# Variants of a minibinder against a Bacillales glyoxalase superfamily protein

The target is a glyoxalase/bleomycin resistance protein/dioxygenase superfamily protein from Bacillales.

Target sequence: MQLNEDDRELIGIYQRAGGELAQAIEGLSGRDLDRTREPGKWSIREIVHHIVDCDMNYFQINRYALADTGETYFFPVFDAGVWNRTMQHAMRSVEREVKLFGAMRDYIAYLCTVLPGAMDRTLVHEHGRAQVRDAIRHDIAHAAHHIRQIRETRSVHRL

Starting minibinder sequence: MDNRDSRVRKLKSPKGRPVVLFTVPYRDEESGEDFYFAFALFKSRDGKVIGSLDARQEPGESEDELVARAARLVDKV

The two are predicted to dock like this:
């Protein structure tokens, strides 16, 4: 089954998020990564780790939907604030995370391109149904939201 | 009812550049606020994608107003 033009373009946006994240933090020192857009908000470092934590969950969701088994997916409990603290986001480098994020986006984009009818396949989950296309749209928005926060932080600090 | 294809817009910027535009709903987990992002792919006259941008819906802005604003932003790139 051939991808339609709109789906190919959607997959392109999804996949480019890897380069967008890398670009958003390009040239930042360790101190720059610890900057926040305002007091009490996550630093750039923490935002990068959050993007990866979430995208790992989305990665498995997308694979489940693409496998198209009809089995019900149950969302794991995920508290971003708890993960920020227990995974020590404020204390860890981000190089591995940027690489991992790009690889996850590349792999899902690949599967969406090569599997027959991929974008129309469905995730059955505890709250209903969603197509892979819906999941891809959501993942695009999540990354864009947080990458925008990184860019806002750079702007505030003239980085 | 909610046709996912209805969230894809094929239009031209005010200066006539072809644009493919997606709107994507998002809910901020901290505030619970719902809003749209608009993702614009702009193309050369021969149909190649040559760039992209995104725009976040502003308070009080309708989805259609967001789309129009994103299309205008294409001309500033």
């Amino acid at each position: 089954m051939q991808l339609n033009e709109d789906d190919r373009e959607l997959i392109g946006i999804y996949q480019r998020a890897g380069g967008e994240l890398a670009q958003a933090i390009e040239g930042l020192s360790g101190r720059d990564l610890d900057r926040t857009r305002e007091p009490g908000k996550w630093s750039i470092r923490e935002i990068v780790h959050h993007i990866v934590d979430c995208d790992m969950n989305y990665f498995q969701i997308n694979r489940y939907a693409l496998a198209d088994t009809g089995e019900t997916y149950f969302f794991p409990v995920f508290d971003a604030g708890v993960w920020n603290r227990t995974m020590q986001h404020a204390m860890r480098s981000v190089e591995r995370e940027v690489k991992l994020f790009g690889a996850m986006r590349d792999y899902i984009a690949y599967l969406c391109t090569v599997l027959p009818g991929a974008m129309d396949r469905t995730l059955v989950h505890e709250h209903g149904r969603a197509q892979v296309r819906d999941a891809i749209r959501h993942d695009i928005a999540h990354a864009a939201h947080h990458i925008r926060q990184i860019r806002e932080t750079r702007s505030v600090h003239r980085l | 009812m909610d046709n996912r294809d209805s969230r894809v817009r094929k239009l031209k910027s005010p200066k006539g550049r072809p644009v493919v535009l997606f709107t994507v709903p998002y809910r901020d987990e901290e505030s619970g606020e719902d809003f749209y992002f608009a993702f614009a792919l702009f193309k050369s006259r021969d149909g190649k994608v040559i760039g992209s941008l995104d725009a976040r819906q502003e308070p009080g802005e309708s989805e259609d107003e967001l789309v129009a604003r994103a299309a205008r932003l294409v001309d500033k790139v």

All structures and binding effects described here are computed predictions, and none has been measured.

## The binder's loops

Variant 1 changes R to F at binder position 4, and we would expect its binding to be far stronger than that of the starting sequence. R4, in the N-terminal loop, has no stable contact with the target. F4 nestles among target residues F75, L123, H125, A130, D134, A135 and H138. This pocket has aromatic and aliphatic walls, which probably suit a flat, nonpolar ring better than a flexible, charged chain. Elsewhere, binder D28 gains a hydrogen bond to target Q149, while binder K10 loses its salt bridge to target D6. This variant becomes the parent sequence.

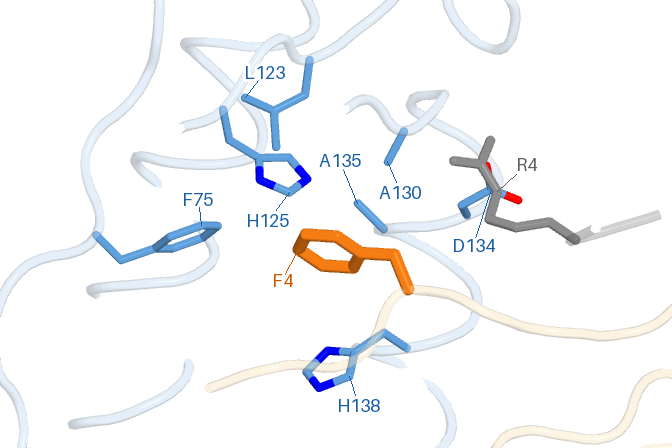
R to F at position 4, with the old binder overlaid on the new pose, the old side chain gray, the new one orange, and target F75, L123, H125, A130, D134, A135 and H138 blue. The close-ups each come from a single predicted structure, whose polar contacts are dashed; some don't hold up in repeat predictions, and the text doesn't count them.

Following a change of E to Y at position 29, the modelled complex of variant 2 is less stable than that of the parent sequence. The binder's loop residue E29 hydrogen bonds to target H50, H142 and H146. Y29 rests against target H50, C54 and A80 but makes none of these bonds. The added packing apparently cannot replace a carboxylate among the histidines, and E29 stays.

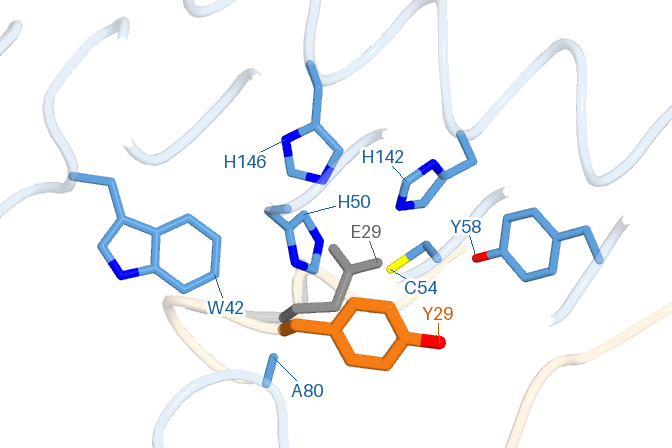
E to Y at position 29, shown with target H50, C54, A80, H142 and H146.

In variant 3, changing F to E at position 4 greatly weakens predicted binding. E4 finds no lasting partner on the target, the binder shifts its pose, and binder Y26 loses its hydrogen bond to target H146. Burying a charge in the pocket is likely to be costly, particularly beside the acidic target residue D134. F4 is retained.

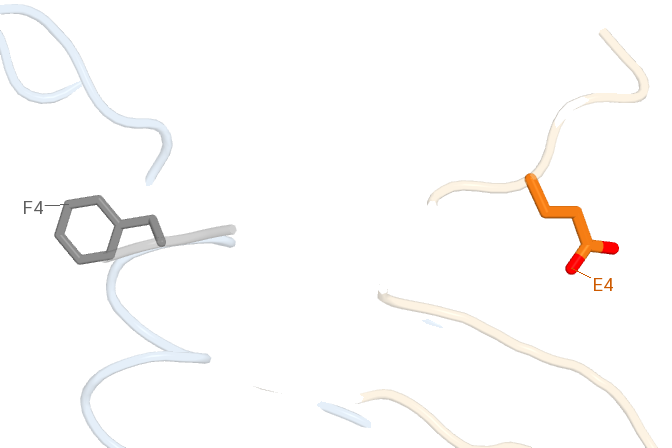
F to E at position 4, with the old binder overlaid on the new pose and no target residue near enough to draw.

Should E to Y at position 30 be adopted, as in variant 4, the target is expected to be held far more weakly. Binder E30 forms a salt bridge with target R37, lies against K41 and W42, and hydrogen bonds to the W42 backbone. Y30 preserves the packing and bonds to the backbone of target G40 instead, but a neutral ring cannot pair with the charge of R37. That loss plausibly contributes to the result, and the change is dropped.

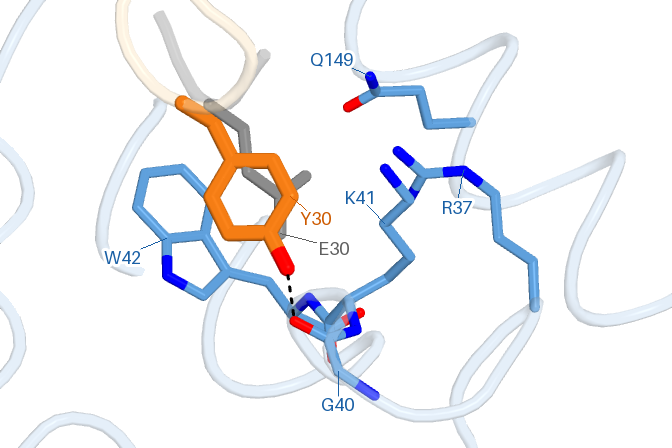
E to Y at position 30, shown with target R37, G40, K41, W42 and Q149.

## The binder's strands and adjoining loops

Variant 5, with L to Q at position 41, is predicted to have much lower affinity than the parent sequence. L41, on the binder's third strand, touches target E9, whereas Q41 touches both E9 and I13. The contacts alone do not explain the decline, though partly burying a polar amide without a hydrogen bond partner may be unfavorable. The parent sequence stands.

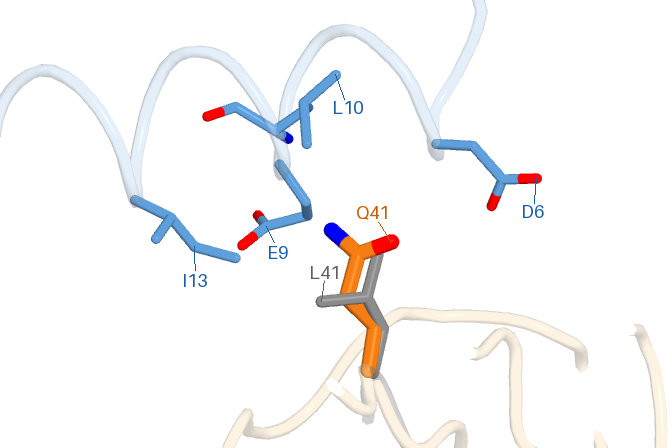
L to Q at position 41, shown with target D6, E9, L10 and I13.

Relative to the parent sequence, E to A at position 30 together with R to K at position 56 makes the computed interaction of variant 6 far weaker. A30 gives up the hold that glutamate has on target R37, K41 and W42. On the binder's fourth strand, R56 lies against target R148 and forms a salt bridge with E152, while K56 only grazes H145 and R148. Both positions lose contacts, so the effect cannot be assigned to either, and neither change is kept.

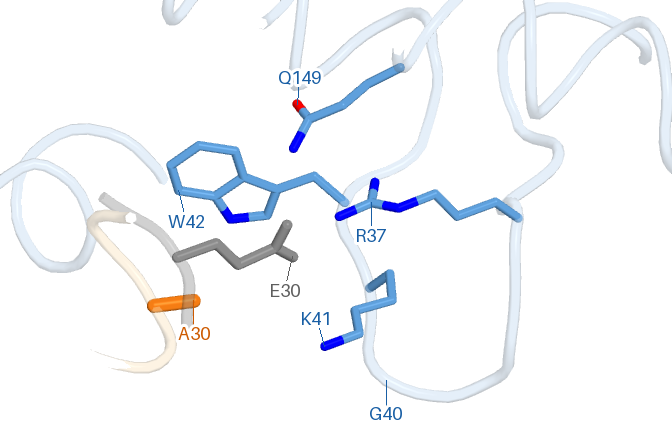
E to A at position 30, shown with target R37, G40, K41, W42 and Q149.

For variant 7, with F to Y at position 39 and L to V at position 41, we would expect binding roughly on par with that of the parent sequence. Binder F39 meets target I140, A141 and A144, while Y39 meets I13 and I140. V41 touches target E9 as leucine does, and binder K10 regains its salt bridge with target D6. The strand seems to tolerate this conservative pair, although opposing effects could cancel. The pair is not carried forward.

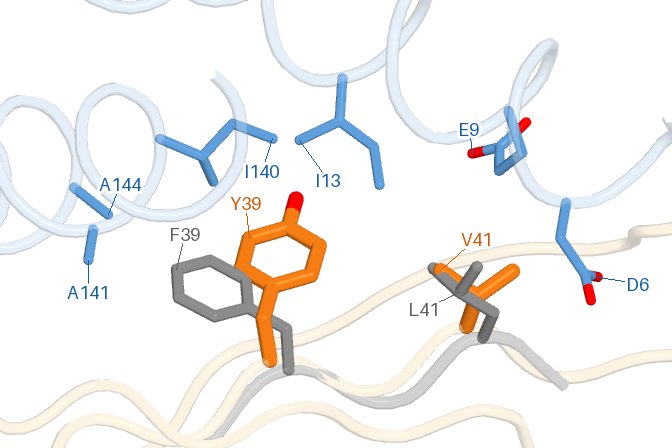
F to Y at position 39 and L to V at position 41, shown with target D6, E9, I13, I140, A141 and A144.

Following F to I at position 4 and F to Q at position 22, the complex of variant 8 is predicted to be far less stable. In the parent sequence, F4 fills its pocket and F22, on the second strand, sits against target L10 and R137. The variant cannot be placed reliably on the target, so its contacts are unknown. Removing either ring could be responsible, and both are retained.

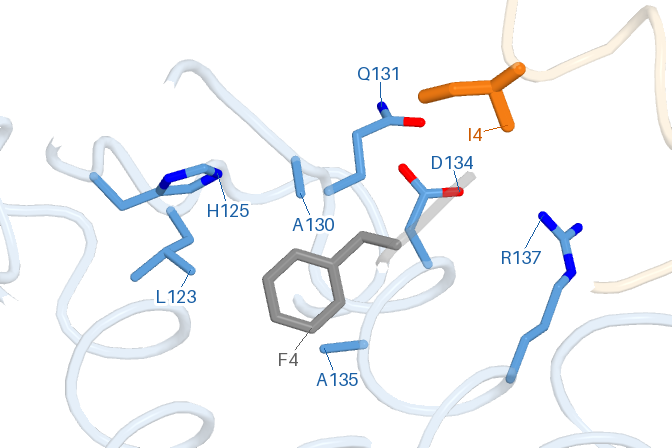
F to I at position 4, with the variant overlaid on the earlier pose beside target L123, H125, A130, D134 and A135.

## The binder's loops and helix

In variant 9, changing F to V at position 4 sharply weakens modelled binding. V4 only brushes target D134 and loses the other pocket contacts. Valine is nonpolar but short, which suggests that this site needs reach and bulk as well as hydrophobicity. F4 stays.

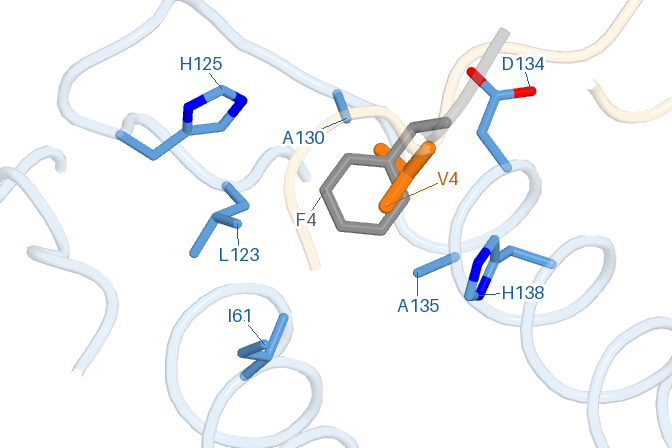
F to V at position 4, shown with target L123, H125, A130, D134, A135 and H138.

Should E to T at position 29 be adopted, as in variant 10, the target is predicted to be held much more loosely. T29 makes only glancing contact with target W42, H50 and A80, and the hydrogen bonds to the histidines disappear. Neither threonine nor tyrosine reproduces those bonds, so the site probably favors both the length and the carboxylate of glutamate. The change is set aside.

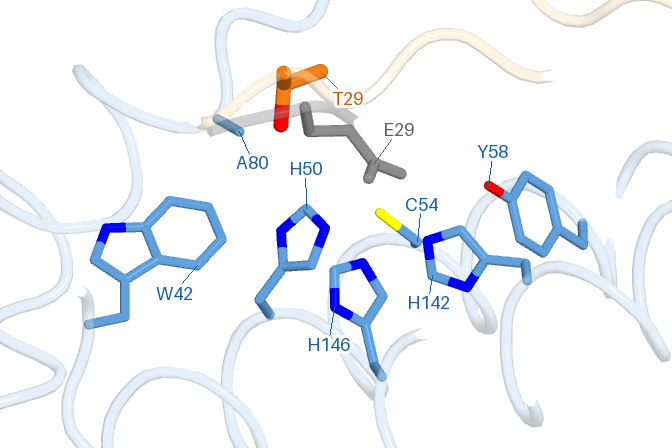
E to T at position 29, shown with target W42, H50, A80, H142 and H146.

Compared with the parent sequence, F to N at position 4 in variant 11 is predicted to reduce affinity greatly. N4 scarcely reaches target D134, and binder Y26 and D28 lose their hydrogen bonds to target H146 and Q149, respectively. A small polar amide appears to be a poor substitute for the broad surface of the ring, and F4 remains.

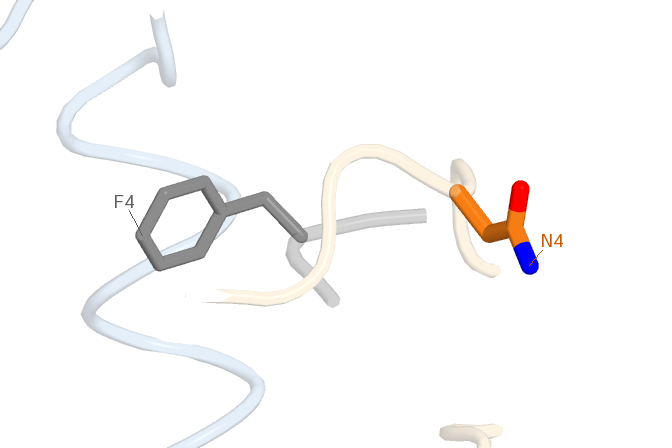
F to N at position 4, with the old binder overlaid on the new pose and no target residue near enough to draw.

Relative to the parent sequence, E to S at position 30 makes the modelled interaction of variant 12 far weaker. S30 has no persistent target contact, and nearby binder D28 loses its hydrogen bonds to target H145 and Q149. A small polar residue thus fares poorly here, as a large aromatic one does, which points to the salt bridge with target R37 as the likely missing feature. E30 is kept.

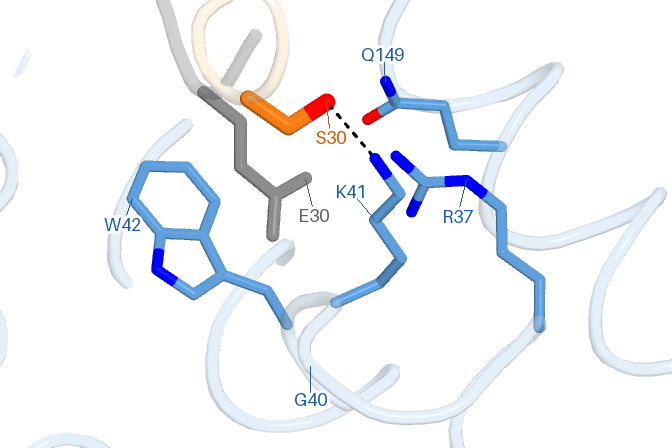
E to S at position 30, shown with target R37, G40, K41, W42 and Q149.

For variant 13, with V to A at position 67, we would expect binding about equal to that of the parent sequence. This position lies in the binder's helix, and neither side chain engages the target steadily, which presumably accounts for the indifference. The parent sequence keeps V67.

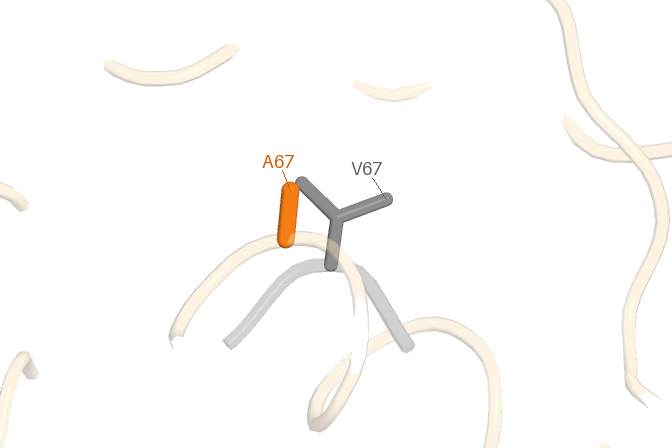
V to A at position 67, with no target residue near enough to draw.

Following D to F at position 2 and E to W at position 30, the computed complex of variant 14 is far less stable. In the binder's N-terminal loop, D2 touches target Y58 and H138, whereas F2 touches F75. W30 still leans on target W42 but lacks the backbone hydrogen bond and the salt bridge to R37. The other changes at position 30 make it the likelier cause, but F2 is not tested alone. Neither change is adopted.

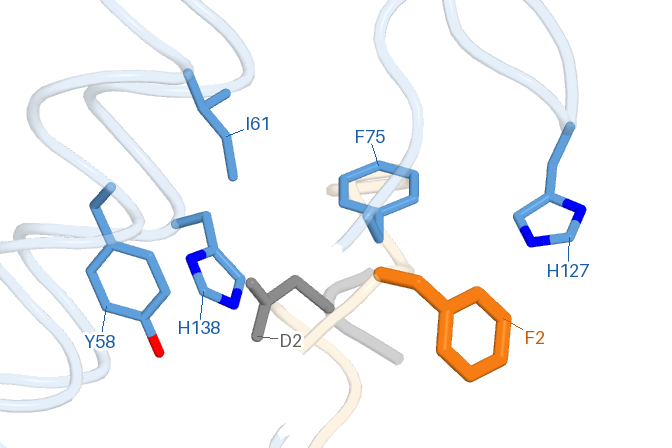
D to F at position 2, shown with target Y58, I61, F75, H127 and H138.

## The binder's sheet face and N-terminus

In variant 15, changing L to I at position 41 strengthens predicted binding. I41 keeps the contact with target E9 and adds I13, while binder S52 gains a hydrogen bond to target E9. Glutamine also reaches I13 yet fares much worse, so the benefit probably depends on presenting a nonpolar surface to it. The branching of isoleucine near the backbone also tends to suit a strand. This variant becomes the parent sequence.

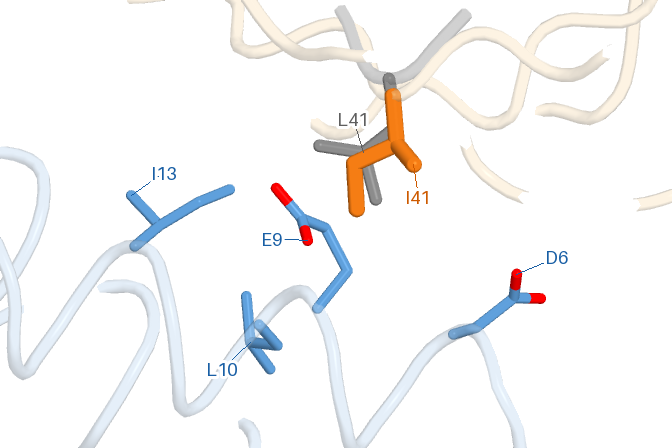
L to I at position 41, shown with target D6, E9, L10 and I13.

Should V to A at position 8 and F to L at position 22 be adopted, as in variant 16, the target is expected to be held far less tightly. On the binder's first strand, V8 and A8 alike only skim target R137. L22 keeps the contact with target R137 but loses the one F22 makes with L10. Reduced packing at position 22 is a plausible cause, though the two changes are not separated. Both are discarded.

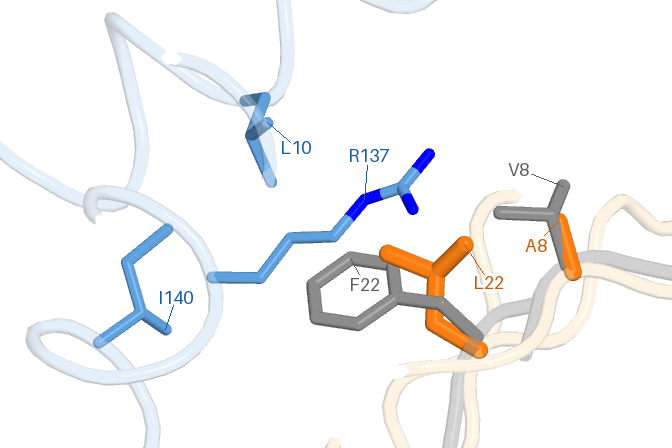
F to L at position 22 and V to A at position 8, shown with target L10, R137 and I140.

Compared with the parent sequence, D to P at position 2 together with Y to L at position 26 is predicted to enhance affinity in variant 17. In the current parent sequence, D2 touches only target H127, whereas P2 settles against Y58, I61, F75 and H138. The nonpolar ring of proline plausibly suits this largely aromatic patch better than a carboxylate does. On the second strand, L26 gives up the tyrosine's hydrogen bond to target H146 but keeps H142 and H145 and adds A141. Binder M1 gains contact with target F75, while binder R56 loses its salt bridge to target E152. Neither change can be credited alone, and both are carried forward.

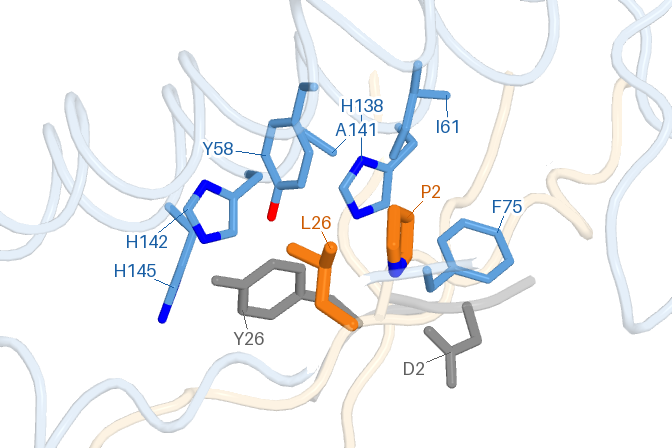
Y to L at position 26 and D to P at position 2, shown with target Y58, I61, F75, H138, A141, H142 and H145.

## The interface as a whole

Variant 17 is the best design overall. It differs from the start by P2, F4, L26 and I41, and it is predicted to bind far more strongly, with a confidently modelled interface.

Final minibinder sequence: MPNFDSRVRKLKSPKGRPVVLFTVPLRDEESGEDFYFAFAIFKSRDGKVIGSLDARQEPGESEDELVARAARLVDKV

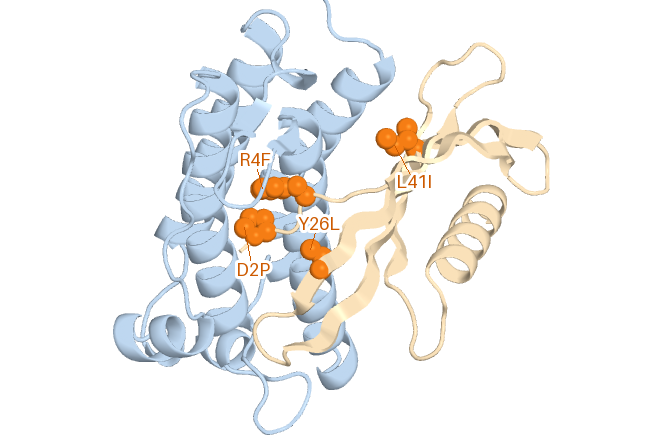
The whole final complex, with the target pale blue, the binder pale orange and the side chains that differ from the start shown as orange spheres.

The predictions favor a binder anchored by its loops. Position 4 calls for a large nonpolar ring, here phenylalanine, in the pocket around target F75, L123 and H138. Glutamate is preferred at position 29, where it bonds to target H50, H142 and H146, and at position 30, where it pairs with target R37 and the W42 backbone.

Across the binder's sheet, the predictions favor nonpolar side chains against the target's helices, with isoleucine at position 41 facing target E9 and I13. The support for keeping F22, for tolerating either F or Y at position 39, and for combining P2 with L26 comes from paired changes and is less specific. The changes to avoid are short or charged residues at position 4, a neutral replacement for either glutamate, a polar amide at position 41 and, more tentatively, loss of the ring at position 22.